Designing a minibinder against a TIM barrel protein

A site that mixes beta strands, greasy side chains and charges poses an awkward chemical problem: a binder has to cover nonpolar surface without stranding the polar groups that give up their water. Here that site belonged to a TIM barrel protein from Actinomadura montaniterrae, and the binder was a 68-residue miniprotein.

Target sequence: MRLAGFGDEAAPGLADQIGAVAELGWNRLELRTIGGTPVARLDERAFRGAAERLGAAGTDVAAVASKIGDWSRPVTGDFALDLDELEILARRCAVLGTRLVRVMSYPSGGLDDAEWGRRARERLRELARRAEDHGLVLAHENCTGWAGDRADRMLELVTGIGGTTSSATRCPKASSTSSMPGSC

Starting binder: MKFYLQVINDPPGAKFVPIQNPPANPPEGLSEEELREKLKELYEMKDEDLIVIFSKKKEVVEELKKIL

Structure prediction before any mutation:
Amino acid sequence: MRLAGFGDEAAPGLADQIGAVAELGWNRLELRTIGGTPVARLDERAFRGAAERLGAAGTDVAAVASKIGDWSRPVTGDFALDLDELEILARRCAVLGTRLVRVMSYPSGGLDDAEWGRRARERLRELARRAEDHGLVLAHENCTGWAGDRADRMLELVTGIGGTTSSATRCPKASSTSSMPGSC
Amino acid sequence: MKFYLQVINDPPGAKFVPIQNPPANPPEGLSEEELREKLKELYEMKDEDLIVIFSKKKEVVEELKKIL
Repeated sequence: MRLAGFGDEAAPGLADQIGAVAELGWNRLELRTIGGTPVARLDERAFRGAAERLGAAGTDVAAVASKIGDWSRPVTGDFALDLDELEILARRCAVLGTRLVRVMSYPSGGLDDAEWGRRARERLRELARRAEDHGLVLAHENCTGWAGDRADRMLELVTGIGGTTSSATRCPKASSTSSMPGSC
Repeated sequence: MKFYLQVINDPPGAKFVPIQNPPANPPEGLSEEELREKLKELYEMKDEDLIVIFSKKKEVVEELKKIL
């Protein structure tokens, strides 16, 4: 069991994010944004400066949150945005020493449930295949998206993509409507 | 400091894993070891699991205050 503190939910600046987890007696962080900029959108100097600061503070990066499949990326949108972000995060996760990338399962973009689910599953299957080639693991957040508040849909993704047997899957029905509101 | 919890199940060989919201959050002010023992008691957590503690979603912070 590994414990990680919040990213940008505590503060926008990286030093303050590090300080907030240190106040709890922890040394692990999930990164999402630094100064309001997503990890994948940091310029190279800013990313290297962030990695150096984390290393100097002895702060481990437990996971990186992405914009892949989030509220701003409907399933009708350009999939190349997610593929490009995954490639950037594969390199940056290797520098940070993490393999976990947080994703969501796409808003519908106005599609009916059947087409929404078909496209969301298709995209996440391809993303997971490419992530595996980089040694990454996709962690699906039960927030917005096709499987965001549906335990049955989450189980379908985990079993269909992950190859995990039912005994290893923990998709409790209690998470279906108790997901965190907003941007997560 | 205010939090809510999410659990990332990270078993060996998995490539796509769920993030879960636990039914209850442990109290503030625990050491890392005390929090581990409490989470194992409440959720049947495995050693491979990652627990992410978020600061500050307003609705979740209000629920955490009731538990803590």

All structures and effects below were computed predictions, not measurements. The starting binder lay along two stretches of target backbone, with its residues 15 to 19 beside the target's Leu138 and His140, and its residues 47 to 53 beside the target's first six residues. Each mutant was built on the baseline, the best design up to that point, and compared with it.

A14I+I19L made predicted binding weaker. The binder's loop residue Ala14 had only grazed the target's Arg99 and Val137, whereas Ile19 had rested against Arg102, Ala139, His140 and Glu141 and hydrogen-bonded to His140 backbone to backbone. The mutant could not be placed reliably on the target. Added bulk at 14 or altered branching at 19 might have been responsible, and neither edit was kept.

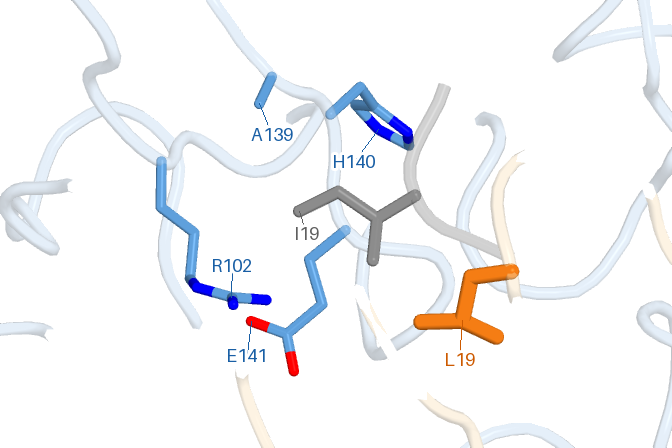
I19L laid onto the baseline pose near the target's Arg102, Ala139, His140 and Glu141, with the old side chain gray, the new one orange and target residues blue. These views use one predicted model apiece and draw its polar contacts as dashes; the description keeps to bonds found in a majority of the models.

Q6E improved predicted affinity. Gln6, in the binder's first strand, had hydrogen-bonded to the target's Arg102, and glutamate turned that into a salt bridge, which plausibly outweighed the like charge of the target's nearby Glu141. The pose also shifted. The binder's Val61 reached Ala20 and Leu24 and its Tyr43 reached Met1, while its Glu32, Arg36 and Leu39 lost their packing on the target's N-terminal residues. This mutant became the baseline.

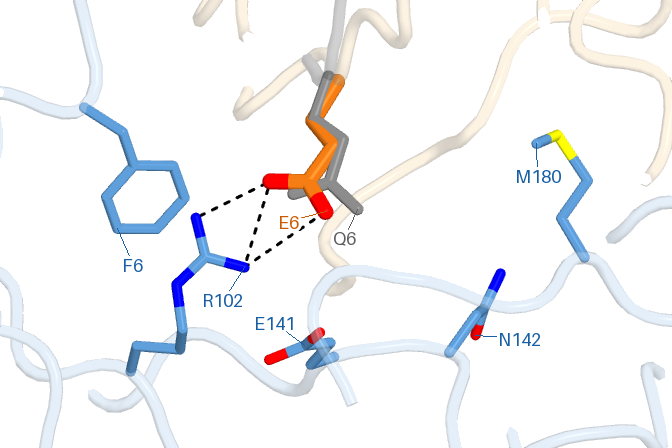
Q6E with the target's Phe6, Arg102, Glu141, Asn142 and Met180.

Introducing A24E sharply lowered the binder's predicted affinity. Ala24 sat in a loop with no consistent partner on the target, and the mutant had no dependable pose, so the contacts offered no explanation. The baseline stood.

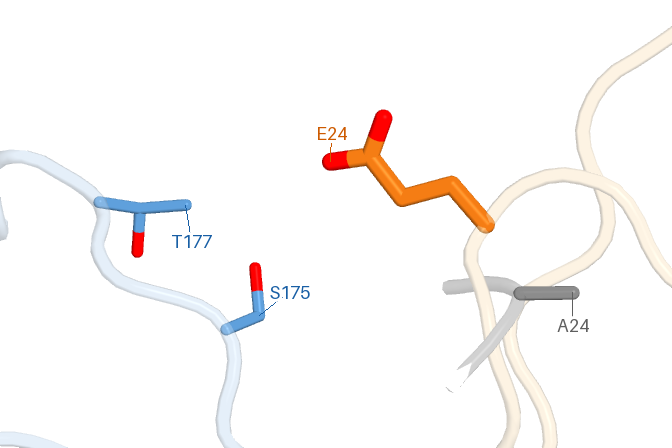
A24E with the target's Ser175 and Thr177.

F16S was a regression in predicted binding. From the binder's second strand, Phe16 had nestled among the target's Leu138, His140, Leu157, Val158 and Ile161. A small polar serine could hardly fill that mostly hydrophobic space, which may be why no convincing complex emerged. Phenylalanine stayed.

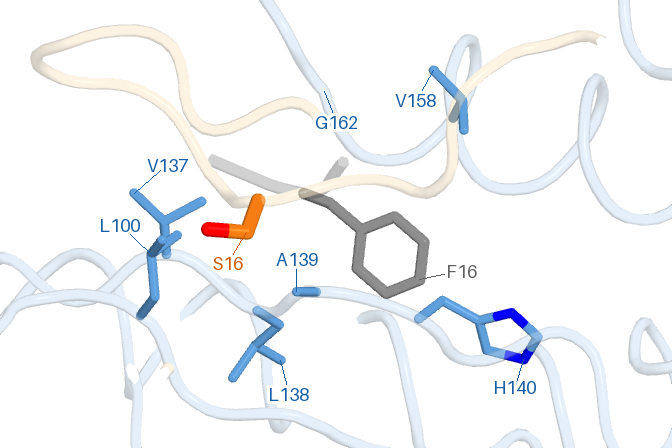
F16S laid onto the baseline pose, with target residues including Leu138, His140 and Val158.

I51L was expected to leave the binder holding on less tightly. Ile51, in its fourth strand, had leaned on the target's Met1 and Leu3 and paired with the backbone of Arg2 and Ala4. With leucine, the placement became uncertain. The two side chains are equally large and greasy, so the likelier loss was isoleucine's beta branching, which favors strands. The edit was dropped.

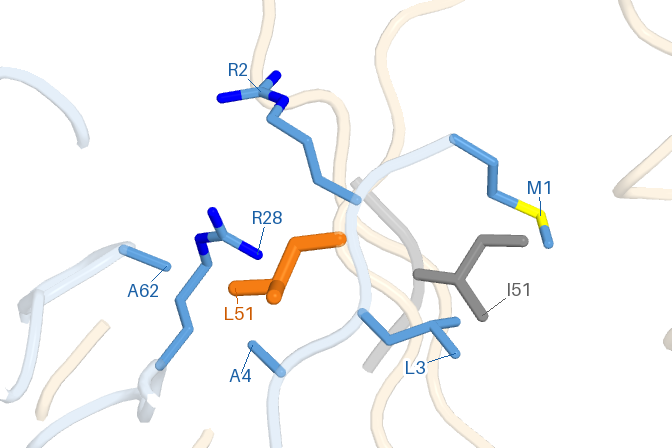
I51L laid onto the baseline pose, with target residues including Met1, Arg2, Leu3 and Ala4.

P22Y+A24E strengthened predicted binding. Glu24 now lay against the target's Lys173, a reasonable neighbor for an acid, while position 22 in the binder's third strand made no lasting contact as either proline or tyrosine. The binder's Gln20 gained a hydrogen bond to the backbone of Arg170 and its Ile53 met Ala4, although its Glu62 approached the similarly charged Glu23. Since A24E alone had fared badly, replacing the rigid proline may have let the loop settle differently. P22Y was never tried alone, and both edits went forward.

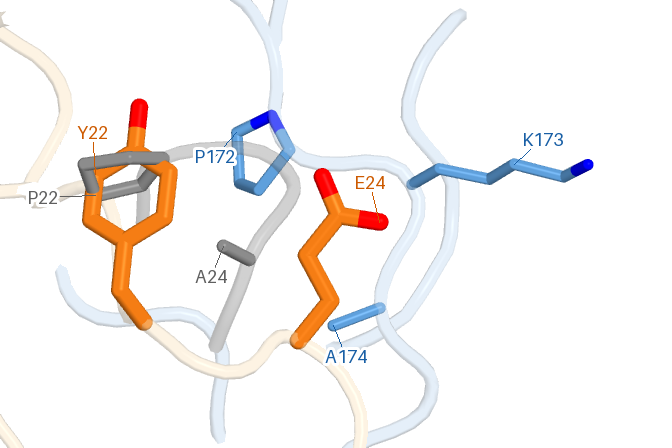
P22Y+A24E with the target's Pro172, Lys173 and Ala174, the old binder laid onto the new pose.

L68F made binding stronger in the prediction. Leucine at the binder's C-terminus had touched the target's Trp26, and phenylalanine reached both Trp26 and Leu3, suggesting that the broader ring covered this hydrophobic patch better. The binder's Asp47 also picked up a salt bridge with Arg170. Phe68 joined the baseline.

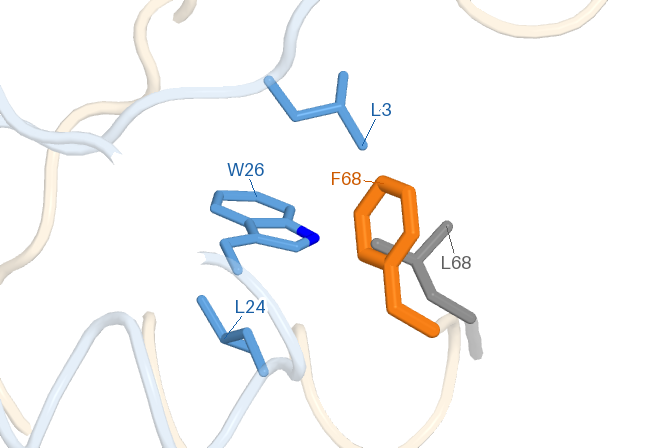
L68F with the target's Leu3, Leu24 and Trp26.

F68S greatly weakened predicted affinity. Serine kept neither of the ring's contacts with the target's Leu3 and Trp26, and the pose moved. The binder's Leu64 left Leu24 and its Lys65 lost a salt bridge to Glu23, though its Asp10 gained one with Arg2. Phenylalanine, leucine and serine ranked in that order here, as though a large nonpolar residue anchored the end of the neighboring helix. Phe68 was retained.

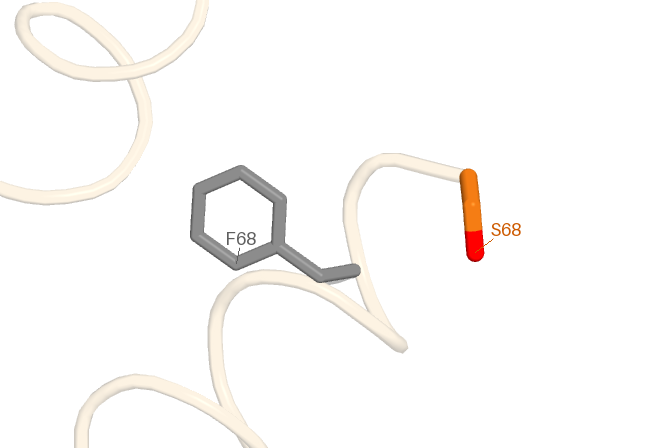
F68S, with the old binder laid onto the new pose and no target residue near enough to draw.

Putting V17S into the binder cut its predicted affinity steeply. Val17, in the second strand, had covered the target's Val137 and Ala139 while its backbone bonded to Leu138 and His140. The mutant yielded no trustworthy pose. Serine has the same backbone groups, but it probably lacked the nonpolar bulk to shelter them and valine's preference for a strand. The baseline was unchanged.

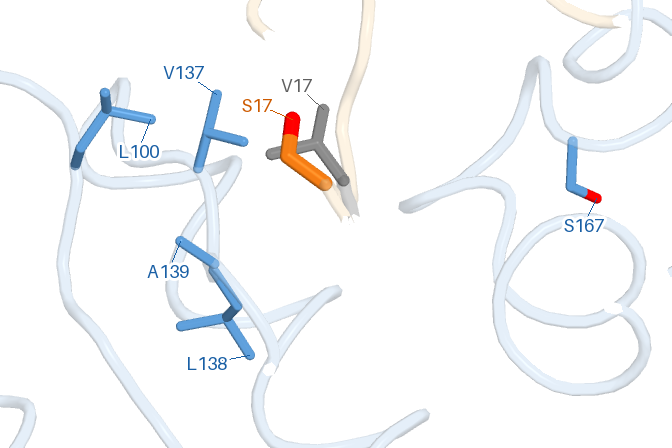
V17S with target residues including Val137, Leu138 and Ala139.

K56L was a predicted improvement on the baseline. In the loop after the binder's fourth strand, lysine had lain against the target's Glu9. Leucine instead tucked against Gly5, Ala20 and Val21 and made a backbone hydrogen bond with Ala10, so burial appeared to be worth more here than an opposite charge. The binder's Glu6 also reached Phe6, its Val61 reached Glu23, and its Asn21 bonded to the backbone of Asn142. Leu56 was carried forward.

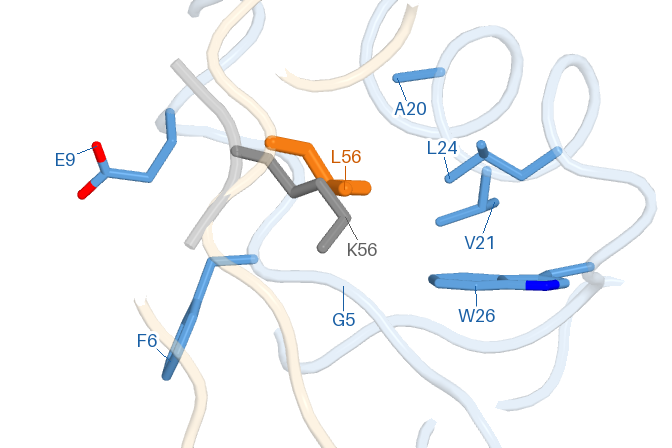
K56L with target residues including Gly5, Glu9, Ala20 and Val21.

Q20E was expected to leave the binder attached far less tightly. In this baseline Gln20, in the third strand, had no stable contact with the target, and glutamate made none either, yet the binder adopted a different pose. Local contacts did not account for the loss, and the edit was discarded.

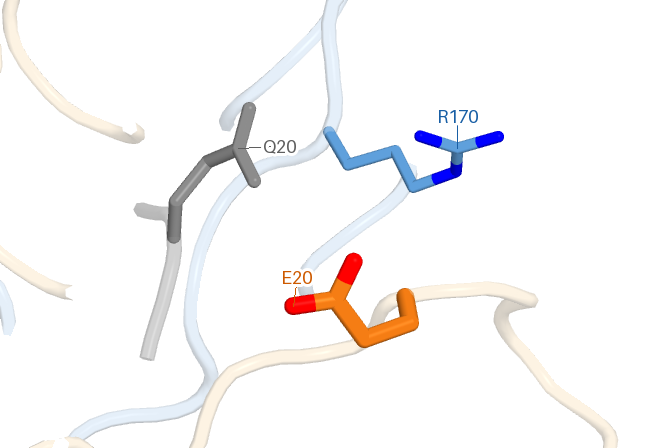
Q20E with the target's Arg170, the old binder laid onto the new pose.

G13N weakened predicted binding. The binder's Gly13 had just brushed the target's Arg99, and asparagine found no regular partner, although the binder's Asn21 gained a hydrogen bond to Asn142. The contacts said little about why, but the loop may have relied on glycine's backbone freedom. Glycine remained.

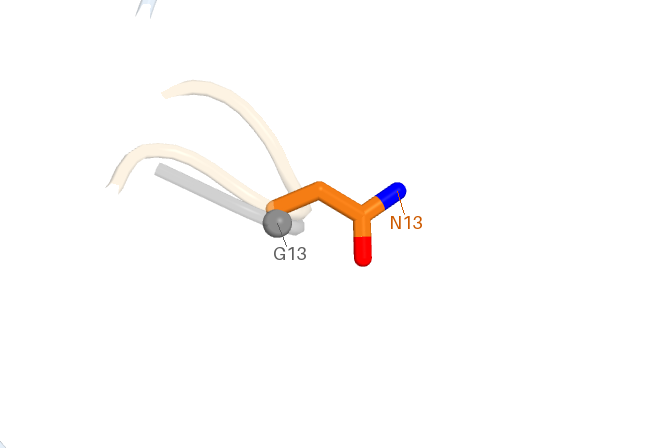
G13N, with no target residue near enough to draw.

K65W made modelled binding much weaker. Lys65, in the binder's second helix, had formed a salt bridge with the target's Glu23, and tryptophan replaced it with packing against Glu23 and Leu24. As the pose shifted, the binder's Leu56 gained contacts with Phe6 and Ala10, but its Phe16 lost Val158 and its Val61 lost Glu23. A bulky neutral ring seemed a poor exchange for a complementary charge, and Lys65 stayed.

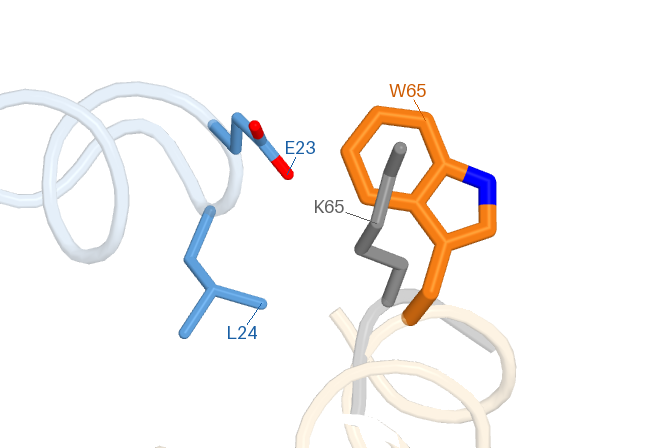
K65W with the target's Glu23 and Leu24.

D47N+I53S improved computed affinity. In its binder loop, Asn47 kept the backbone hydrogen bond that aspartate had made to the target's Met1. In the fourth strand, Ile53 had touched the target's Ala4, Gly5, Phe6 and Glu30; serine kept only the last two but hydrogen-bonded to Glu30, perhaps giving that carboxylate a more suitable neighbor. The binder's Ile8, Ala14 and Glu48 gained contacts with Leu100, Val137 and Arg2 respectively, while its Asn21 lost the bond to Asn142's backbone. Neither edit could be credited separately, and both entered the baseline.

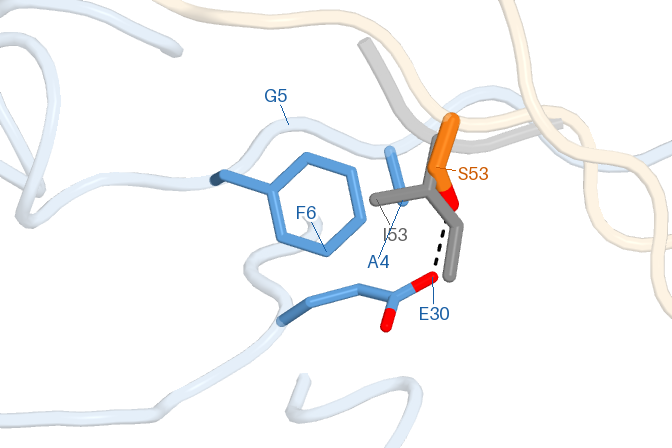
I53S with the target's Ala4, Gly5, Phe6 and Glu30.

Introducing V17N+I19N lowered predicted affinity. Asn17 preserved the backbone pairing with the target's Leu138 and His140 and added a hydrogen bond to Ser166, but lost Val137. Asn19 touched only Asn142, giving up all of isoleucine's contacts. The pose slid, and the binder's Lys15 lost its backbone bond to Leu138. Polar side chains apparently supported this stretch less well, though the two effects could not be separated. Neither edit was adopted.

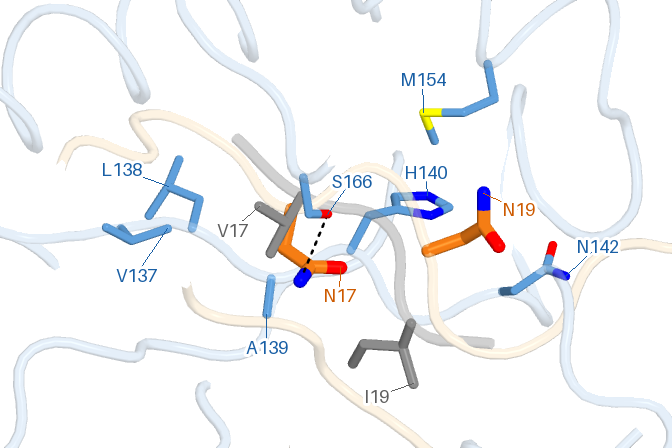
V17N+I19N with target residues including Val137, Ala139, His140, Asn142 and Ser166.

L39P+S55Y was a large step back in predicted binding. Leu39, in the binder's first helix, had hardly reached the target's Met1, and Ser55, in the fourth strand, had hydrogen-bonded to Glu9. In the mutant's different pose, Pro39 met Leu155, and Tyr55 lay on Phe6 and Glu9 without that bond. Proline could have disrupted the helix, or tyrosine could have crowded the strand. Both were left behind.

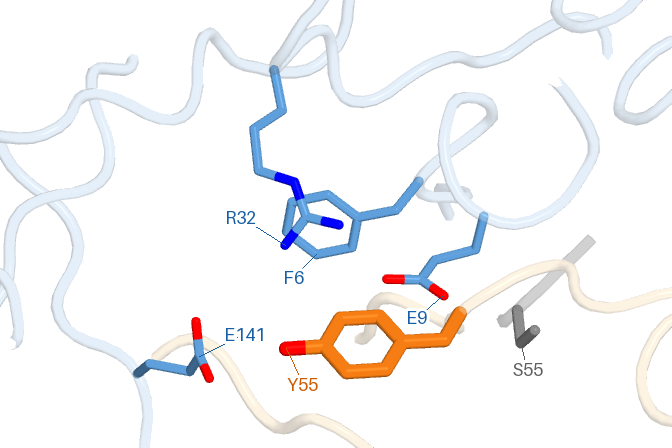
S55Y with the target's Phe6, Glu9, Arg32 and Glu141.

L56R was expected to loosen the binder's hold greatly. Leucine had been seated against the target's Gly5, Phe6, Ala20 and Val21, whereas arginine touched only Glu9, as lysine once had. Both positive residues thus missed the nonpolar patch, the probable reason leucine outperformed them. Leu56 was kept.

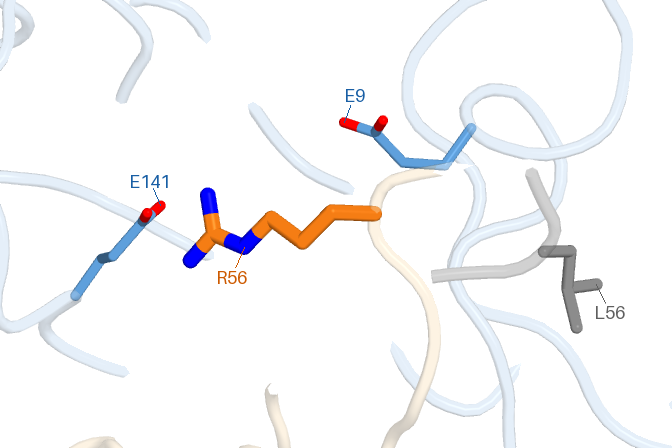
L56R with the target's Glu9 and Glu141, the old binder laid onto the new pose.

The best design overall carried Q6E+P22Y+A24E+D47N+I53S+K56L+L68F. It was predicted to bind far better than the start, with a confidently modelled interface. Its fourth strand had also slipped by one residue, so that Val52 and Phe54 made the backbone pairings first held by Ile51 and Ile53.

Final binder: MKFYLEVINDPPGAKFVPIQNYPENPPEGLSEEELREKLKELYEMKNEDLIVSFSLKKEVVEELKKIF

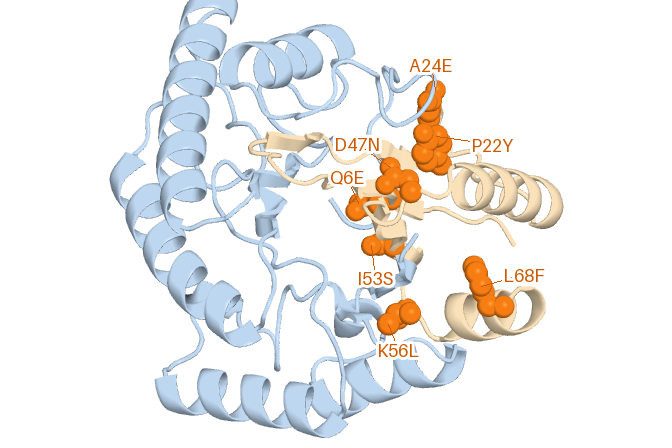
The whole final complex, with the target pale blue, the binder pale orange and side chains that differ from the start as orange spheres.

Taken together, the predictions favored a binder that paired with the target's backbone around Arg2 to Phe6 and around Leu138 to His140, with nonpolar side chains backing those pairings. They favored Phe16 in the hydrophobic space by the target's Leu157, Val158 and Ile161, beta-branched Val17 and probably Ile19 beside it, Leu56 against Ala20 and Val21, and Phe68 against Leu3 and Trp26. Polar residues did well where they had a specific partner: the binder's Glu6 at Arg102, its Lys65 at Glu23 and, less certainly, its Ser53 at Glu30.

The predictions argued against serine at binder positions 16, 17 or 68, a positive charge at 56, and tryptophan in place of the salt bridge at 65. They also counseled caution with edits that looked harmless, since leucine for Ile51 and changes at the scarcely engaged Gly13 and Gln20 all reduced predicted binding.